Reading side-chain swaps in a minibinder against a DUF6285 protein

Target, a DUF6285 domain-containing protein from Ruegeria (possibly one domain of it): MLDSCHGQNLLEIARESLQANIGAGNSKLINLMVINAVGIVERELASREQLTHCSENIAKASGNLSNSELCSSIRAGQFDGDRHLYEALHESTMLNARIFKPPSTK

Starting design, an 80-residue minibinder: MEKEKFQFFPLENNIILVMRIDGEYYYGAINAKINTPEEIKKALKEALEIAEKYKKEGKITDADINEIISKFFEFVAKFQ

Modelled complex:
Amino acid sequence: MLDSCHGQNLLEIARESLQANIGAGNSKLINLMVINAVGIVERELASREQLTHCSENIAKASGNLSNSELCSSIRAGQFDGDRHLYEALHESTMLNARIFKPPSTK
Amino acid sequence: MEKEKFQFFPLENNIILVMRIDGEYYYGAINAKINTPEEIKKALKEALEIAEKYKKEGKITDADINEIISKFFEFVAKFQ
Repeated sequence: MLDSCHGQNLLEIARESLQANIGAGNSKLINLMVINAVGIVERELASREQLTHCSENIAKASGNLSNSELCSSIRAGQFDGDRHLYEALHESTMLNARIFKPPSTK
Repeated sequence: MEKEKFQFFPLENNIILVMRIDGEYYYGAINAKINTPEEIKKALKEALEIAEKYKKEGKITDADINEIISKFFEFVAKFQ
């Protein structure tokens, strides 16, 4: 639905890191990398409805263009002056930033 | 305190540069990821090509280009 290749890549990294940890003994760095990757995937899954909503808003702002078509239209200057696209991109980016690096809570 | 003049937004395998110039929003699309140093170099080169276009049109200055570079590396740090 959203770009699931990112989530698949993070899970693959986590699995490979765990396999390396078993085979080579433990490493604090490997464990921290796995914890981080798991956290990103957990937040992405918990945010699935919000991610879908952001994707729909970008589509609406673009006139239902695919992301490839949107980028081509941007290069052609089609969206110069368009505040709605900015707002949709900004909202999506704020959500994705929280998924990648959650803000400090305390 | 003010909204930022230059922002980078991820969009799948692309990055969107938004430039707020005199209250208007201008867009550039960068066909790159930022997962490797080579990809980061390509993305920065494309960002600078977009910025150069707007500089030639008189919309931004050399100081703005320096700010675009700064914001690009902030984006890389945030989404790497």

The site combines a helical surface of the target, including N67, C71, I74, Y86, L89, H90 and T93, with its loop from F79 to D82. The binder lays three strands and part of its second helix against it. All structures and binding effects here are computed, and none is measured. Each candidate is made from the best design so far and compared with it.

1. Q: Binder F9, on the first strand, packs against target Y86, L89, H90 and T93. What does the swap F9Y do? A: Predicted affinity is about the same, and the starting design stays. Tyrosine keeps the ring contacts and adds a hydrogen bond to target H90. Binder Q7 and Y27 lose hydrogen bonds to target Y86 and D80, which may offset the gain.

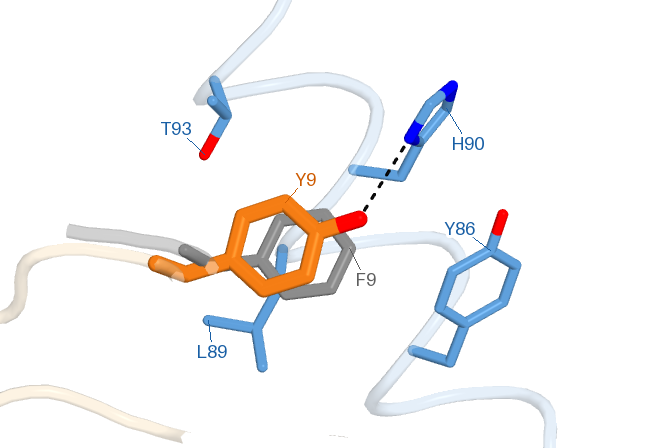
F9Y with target Y86, L89, H90 and T93, showing the old side chain in gray, the new one in orange and target residues in blue. These views use one predicted model apiece and draw its polar contacts as dashes; a bond that most other predictions lack is treated as absent in the text.

2. Q: Binder Y54, in the first helix, only grazes target D80. How does Y54L fare? A: The swap is computed to be neutral and is not kept. Leucine has no steady target contact, and the tyrosine probably had little to lose.

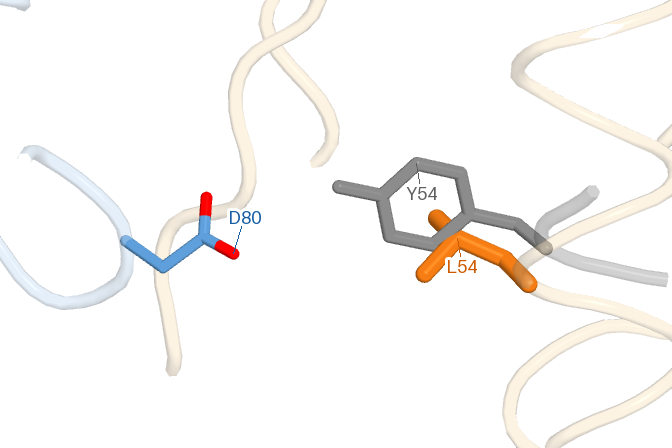
Y54L near target D80.

3. Q: Binder Y27, on the third strand, packs against target I74, F79, L85 and Y86. It hydrogen-bonds to the backbone of target D82 and Y86, and its own backbone bonds to D80. What follows from Y27V? A: Predicted affinity is far lower, so tyrosine stays. The complex cannot be modelled reliably, which leaves valine's contacts unknown. A short side chain without a hydroxyl presumably can neither fill this space nor reach those backbone groups.

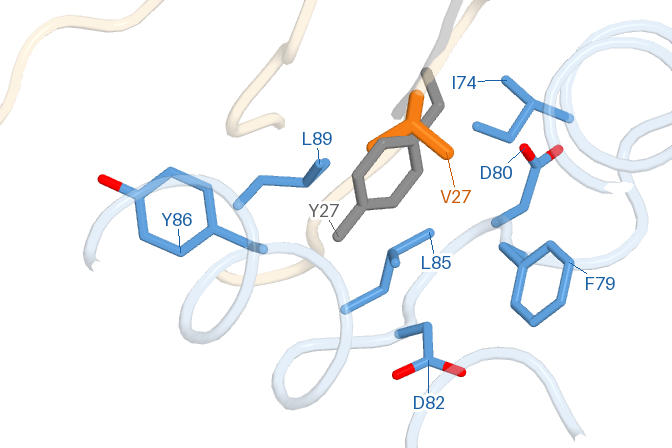
Y27V with target I74, F79, D80, D82, L85, Y86 and L89.

4. Q: Binder Y25, on the third strand, packs on target R83 and Y86, hydrogen-bonds to R83 and pairs backbones with G81. Binder K78, in the second helix, brushes target A97 and K101. What do Y25H and K78N do together? A: Predicted affinity hardly moves, and neither is kept. Histidine retains the packing and backbone pairing but loses the bond to R83, while asparagine just skims K101. That bond seems dispensable, though the two swaps could mask each other.

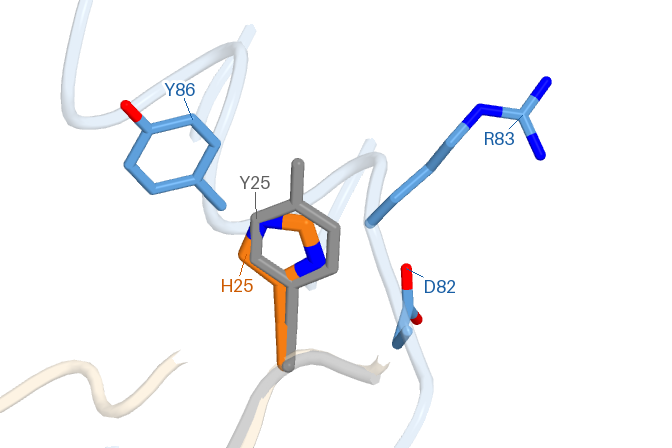
Y25H with target D82, R83 and Y86.

5. Q: With binder Y25 still against target G81, R83 and Y86, what about Y25P? A: This is computed to be strongly favorable and becomes the best design so far. Proline keeps the backbone bond to G81 and packs on all three residues. Binder E24 gains a salt bridge to target R83, and binder K3 no longer holds its positive charge near that arginine. Binder K78 and F79 gain packing on target A97 and F100, respectively. Proline may stiffen the strand in a shape that suits the target loop, which histidine would not do.

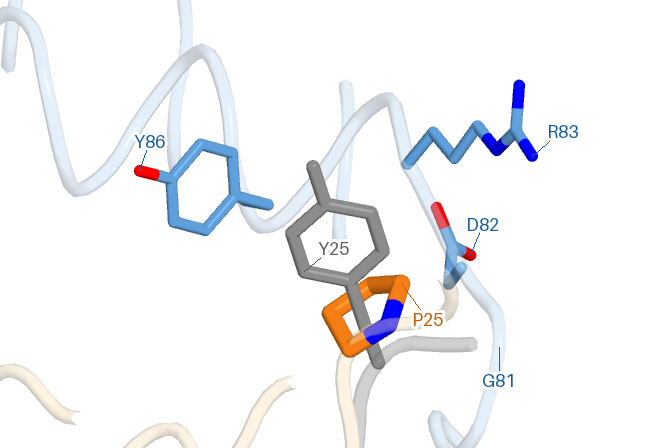
Y25P with target G81, D82, R83 and Y86.

6. Q: Binder E12, in the loop between the first two strands, packs on and hydrogen-bonds to target N67. What is the effect of E12G? A: Predicted affinity is higher, and the swap is carried forward with Y25P. Glycine has only a glancing contact with N67, so the contacts do not explain the gain. Its backbone freedom may ease the turn.

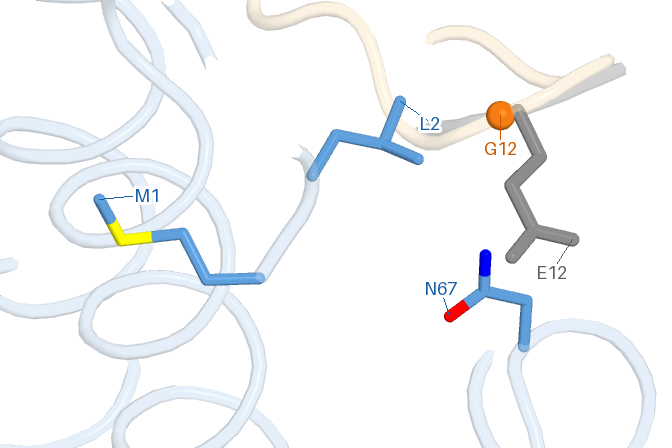
E12G with target M1, L2 and N67.

7. Q: The ring of binder F9 lies on target Y86, L89, H90 and T93. How does F9Q compare? A: The swap is computed to be strongly unfavorable and is dropped. Glutamine hydrogen-bonds to target S92 and T93 but loses the ring's packing, and binder Q7 and P10 lose packing too. Polar bonds appear to be a poor substitute for covering this largely nonpolar patch.

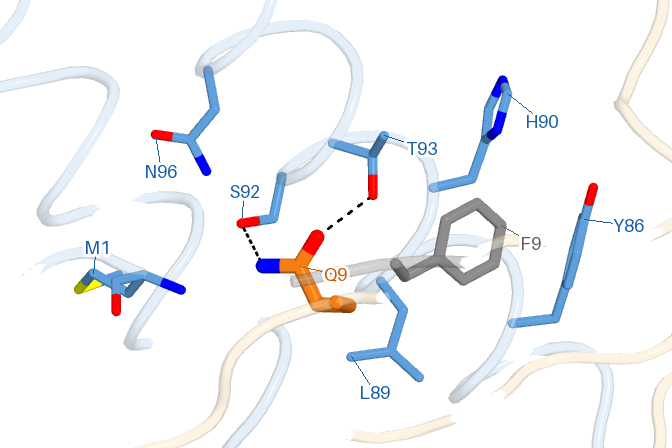
F9Q with target residues including Y86, L89, H90, S92 and T93.

8. Q: Binder F9 covers that same patch, while binder F79, in the second helix, packs on target T93, N96, A97 and F100. What happens with F9N plus F79V? A: Predicted affinity is much lower, and both phenylalanines stay. Asparagine packs only on target L89, hydrogen-bonding to its backbone and to T93. Valine scarcely reaches target H6 and F100. Lost aromatic packing is the likely cause, but this candidate alone cannot divide the blame.

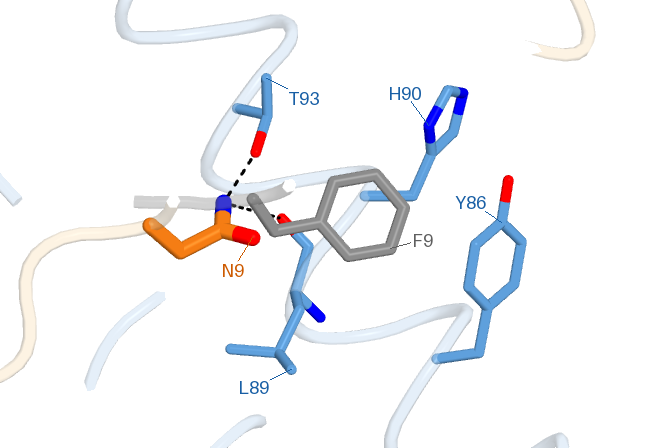
F9N with target Y86, L89, H90 and T93.

9. Q: Binder E2, near the chain's start, has no steady target contact. What does E2T bring? A: Predicted affinity is essentially unchanged, so E2 remains. Threonine makes no lasting contact either, as fits a position outside the interface.

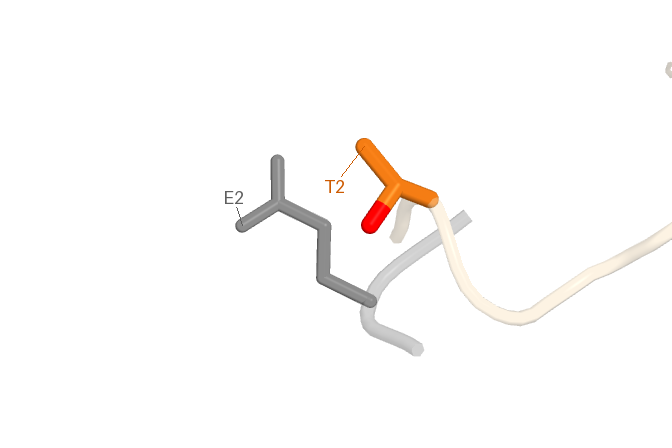
E2T, with no target residue close enough to draw.

10. Q: Binder Q80, the last residue, hydrogen-bonds through its backbone to target K101. How does Q80M do? A: It is computed to make little difference and is not kept. Methionine has no steady contact, suggesting that a bond at this probably mobile end is worth little.

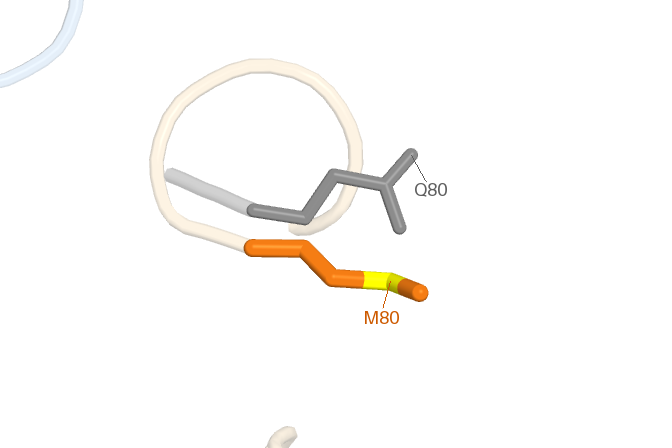
Q80M, with no target residue near enough to show.

11. Q: Binder A29, on the third strand, packs on target C71, I74 and R75. What comes of A29F? A: Predicted affinity is far lower, and alanine stays. The ring reaches target N67 and L70 as well as C71 and I74, but leaves R75. Binder P10 loses target T93, and binder L11 loses target I58 and N67. The bulky ring probably crowds the first strand out of place.

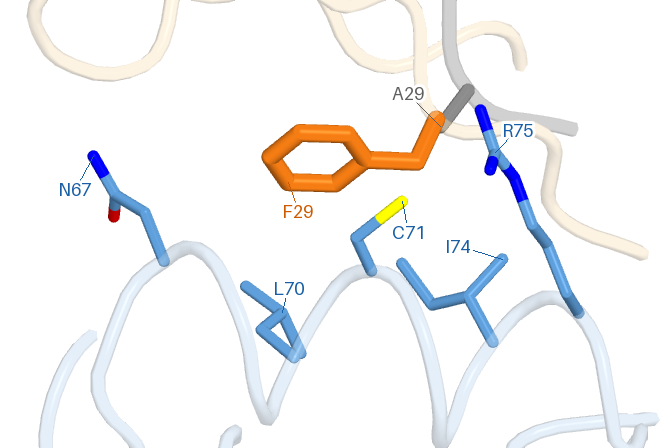
A29F with target N67, L70, C71, I74 and R75.

12. Q: Binder N31, in a loop, lightly touches target R75. What does N31G change? A: The computed effect is about neutral, and N31 is retained. Glycine brushes R75 too, so the side chain seems to add little.

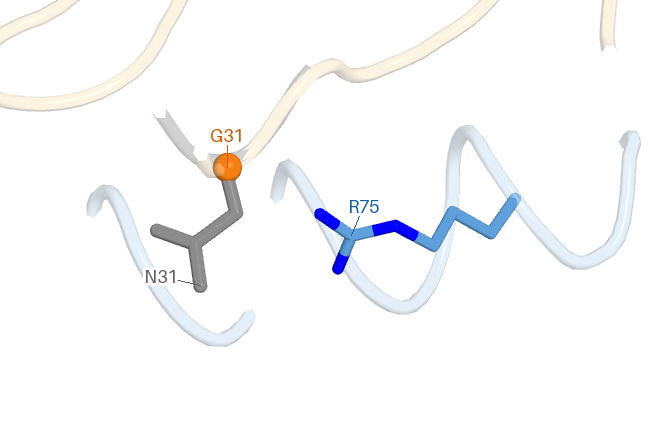
N31G beside target R75.

13. Q: Where binder F9 meets target Y86, L89, H90 and T93, how does F9I perform? A: It is computed to be highly unfavorable and is set aside. Isoleucine packs on L89 alone. Binder A29 and Y54 gain hydrogen bonds to target R75 and D80, but binder Q7, P10 and K78 lose packing. Being hydrophobic is apparently not enough, as a branched chain lacks the ring's flat reach.

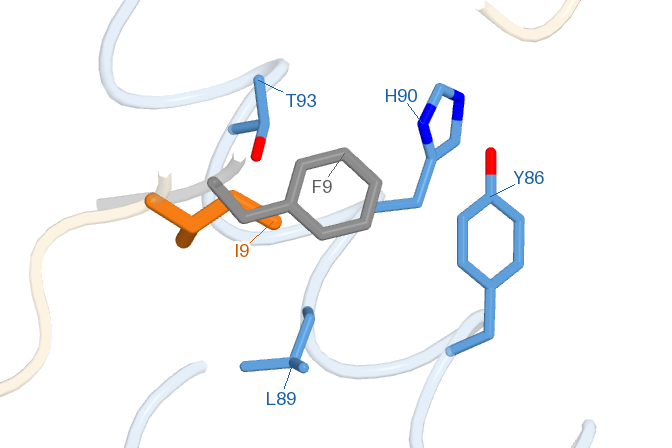
F9I with target Y86, L89, H90 and T93.

14. Q: Starting again from binder F9 on those target residues, what does F9N do by itself? A: Predicted affinity is lower, so F9 stays. Asparagine again packs on target L89 and bonds to its backbone and to T93, while binder Q7 loses its hold on target Y86. The missing ring is the likely cause. The drop is smaller than in candidate 8, suggesting that F79V added to the loss there.

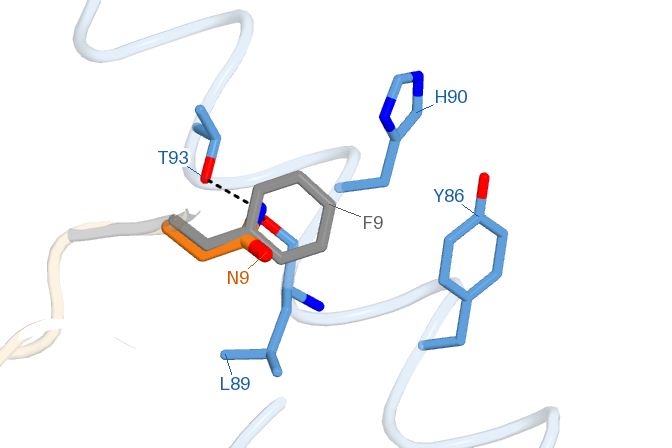
F9N as a single swap, with target Y86, L89, H90 and T93.

15. Q: Binder P10, on the first strand, packs on target T93, and binder R20, on the second, grazes target Y86. What results from P10L with R20V? A: The pair is computed to be favorable and joins the best design so far. Leucine packs on target N96 and makes a backbone hydrogen bond to T93, while valine still only grazes Y86. Binder L11 gains packing on target L89 and binder G23 a backbone bond to target R83, though some other packing is lost. Leucine offers a backbone NH that proline lacks, and valine suits a strand. Either could help, and neither is tested alone.

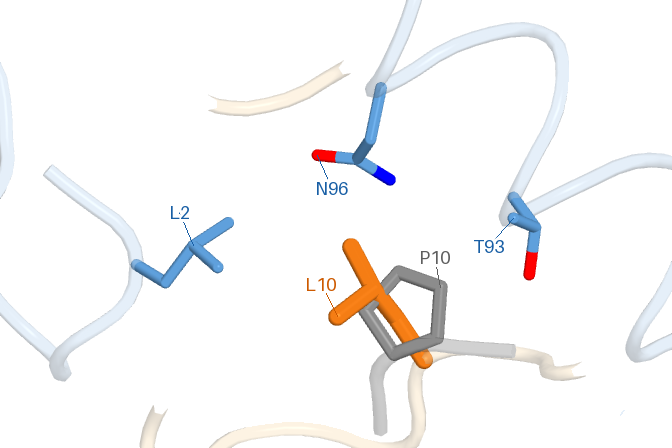
P10L with target L2, T93 and N96.

16. Q: Binder E4, in a loop, has no steady target contact, and binder F75, in the second helix, just brushes target T93. How do E4A and F75L fare? A: Predicted affinity is much lower, and neither is kept. Neither new residue contacts the target steadily. Despite a few gains elsewhere, binder F9 loses target Y86 and binder L10 loses target T93 and N96. F75 may support the first strand from within the binder, but the swaps cannot be separated.

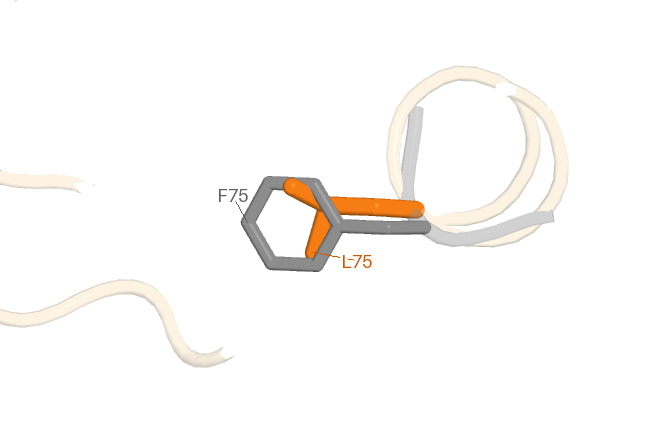
F75L, with the old binder laid onto the new pose and no target residue close enough to draw.

The best design overall is candidate 15, carrying P10L, E12G, R20V and Y25P. Its interface is modelled with confidence, and its predicted affinity is far higher than the start's.

Final design: MEKEKFQFFLLGNNIILVMVIDGEPYYGAINAKINTPEEIKKALKEALEIAEKYKKEGKITDADINEIISKFFEFVAKFQ

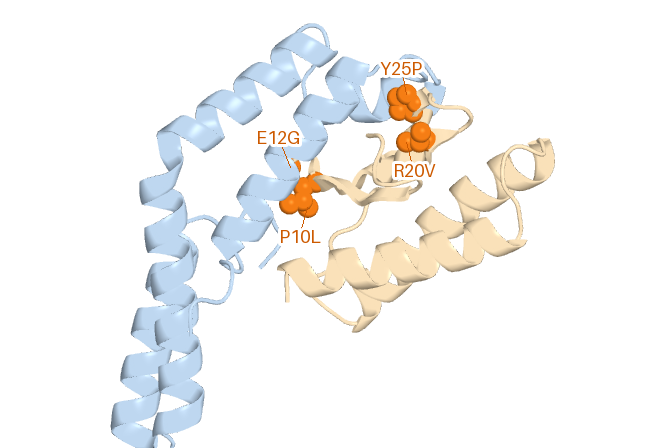
The final complex, with the target in pale blue, the binder in pale orange and side chains that differ from the start as orange spheres.

What does this target want? The predictions favor aromatic rings at two binder positions: phenylalanine or tyrosine at 9, across target Y86, L89, H90 and T93, and tyrosine at 27, against target I74, L85 and the F79 to D82 loop. With less direct evidence, they favor keeping binder F79 on target N96, A97 and F100. They also favor a small residue at binder 29, proline at 25 with E24 near target R83, glycine at 12, and L10 and V20 as a pair. The swaps tried at binder 2, 31, 54 and 80 matter little. The predictions argue against trading the rings for smaller or polar side chains, even for extra hydrogen bonds, against adding bulk at 29, and against combining E4A with F75L.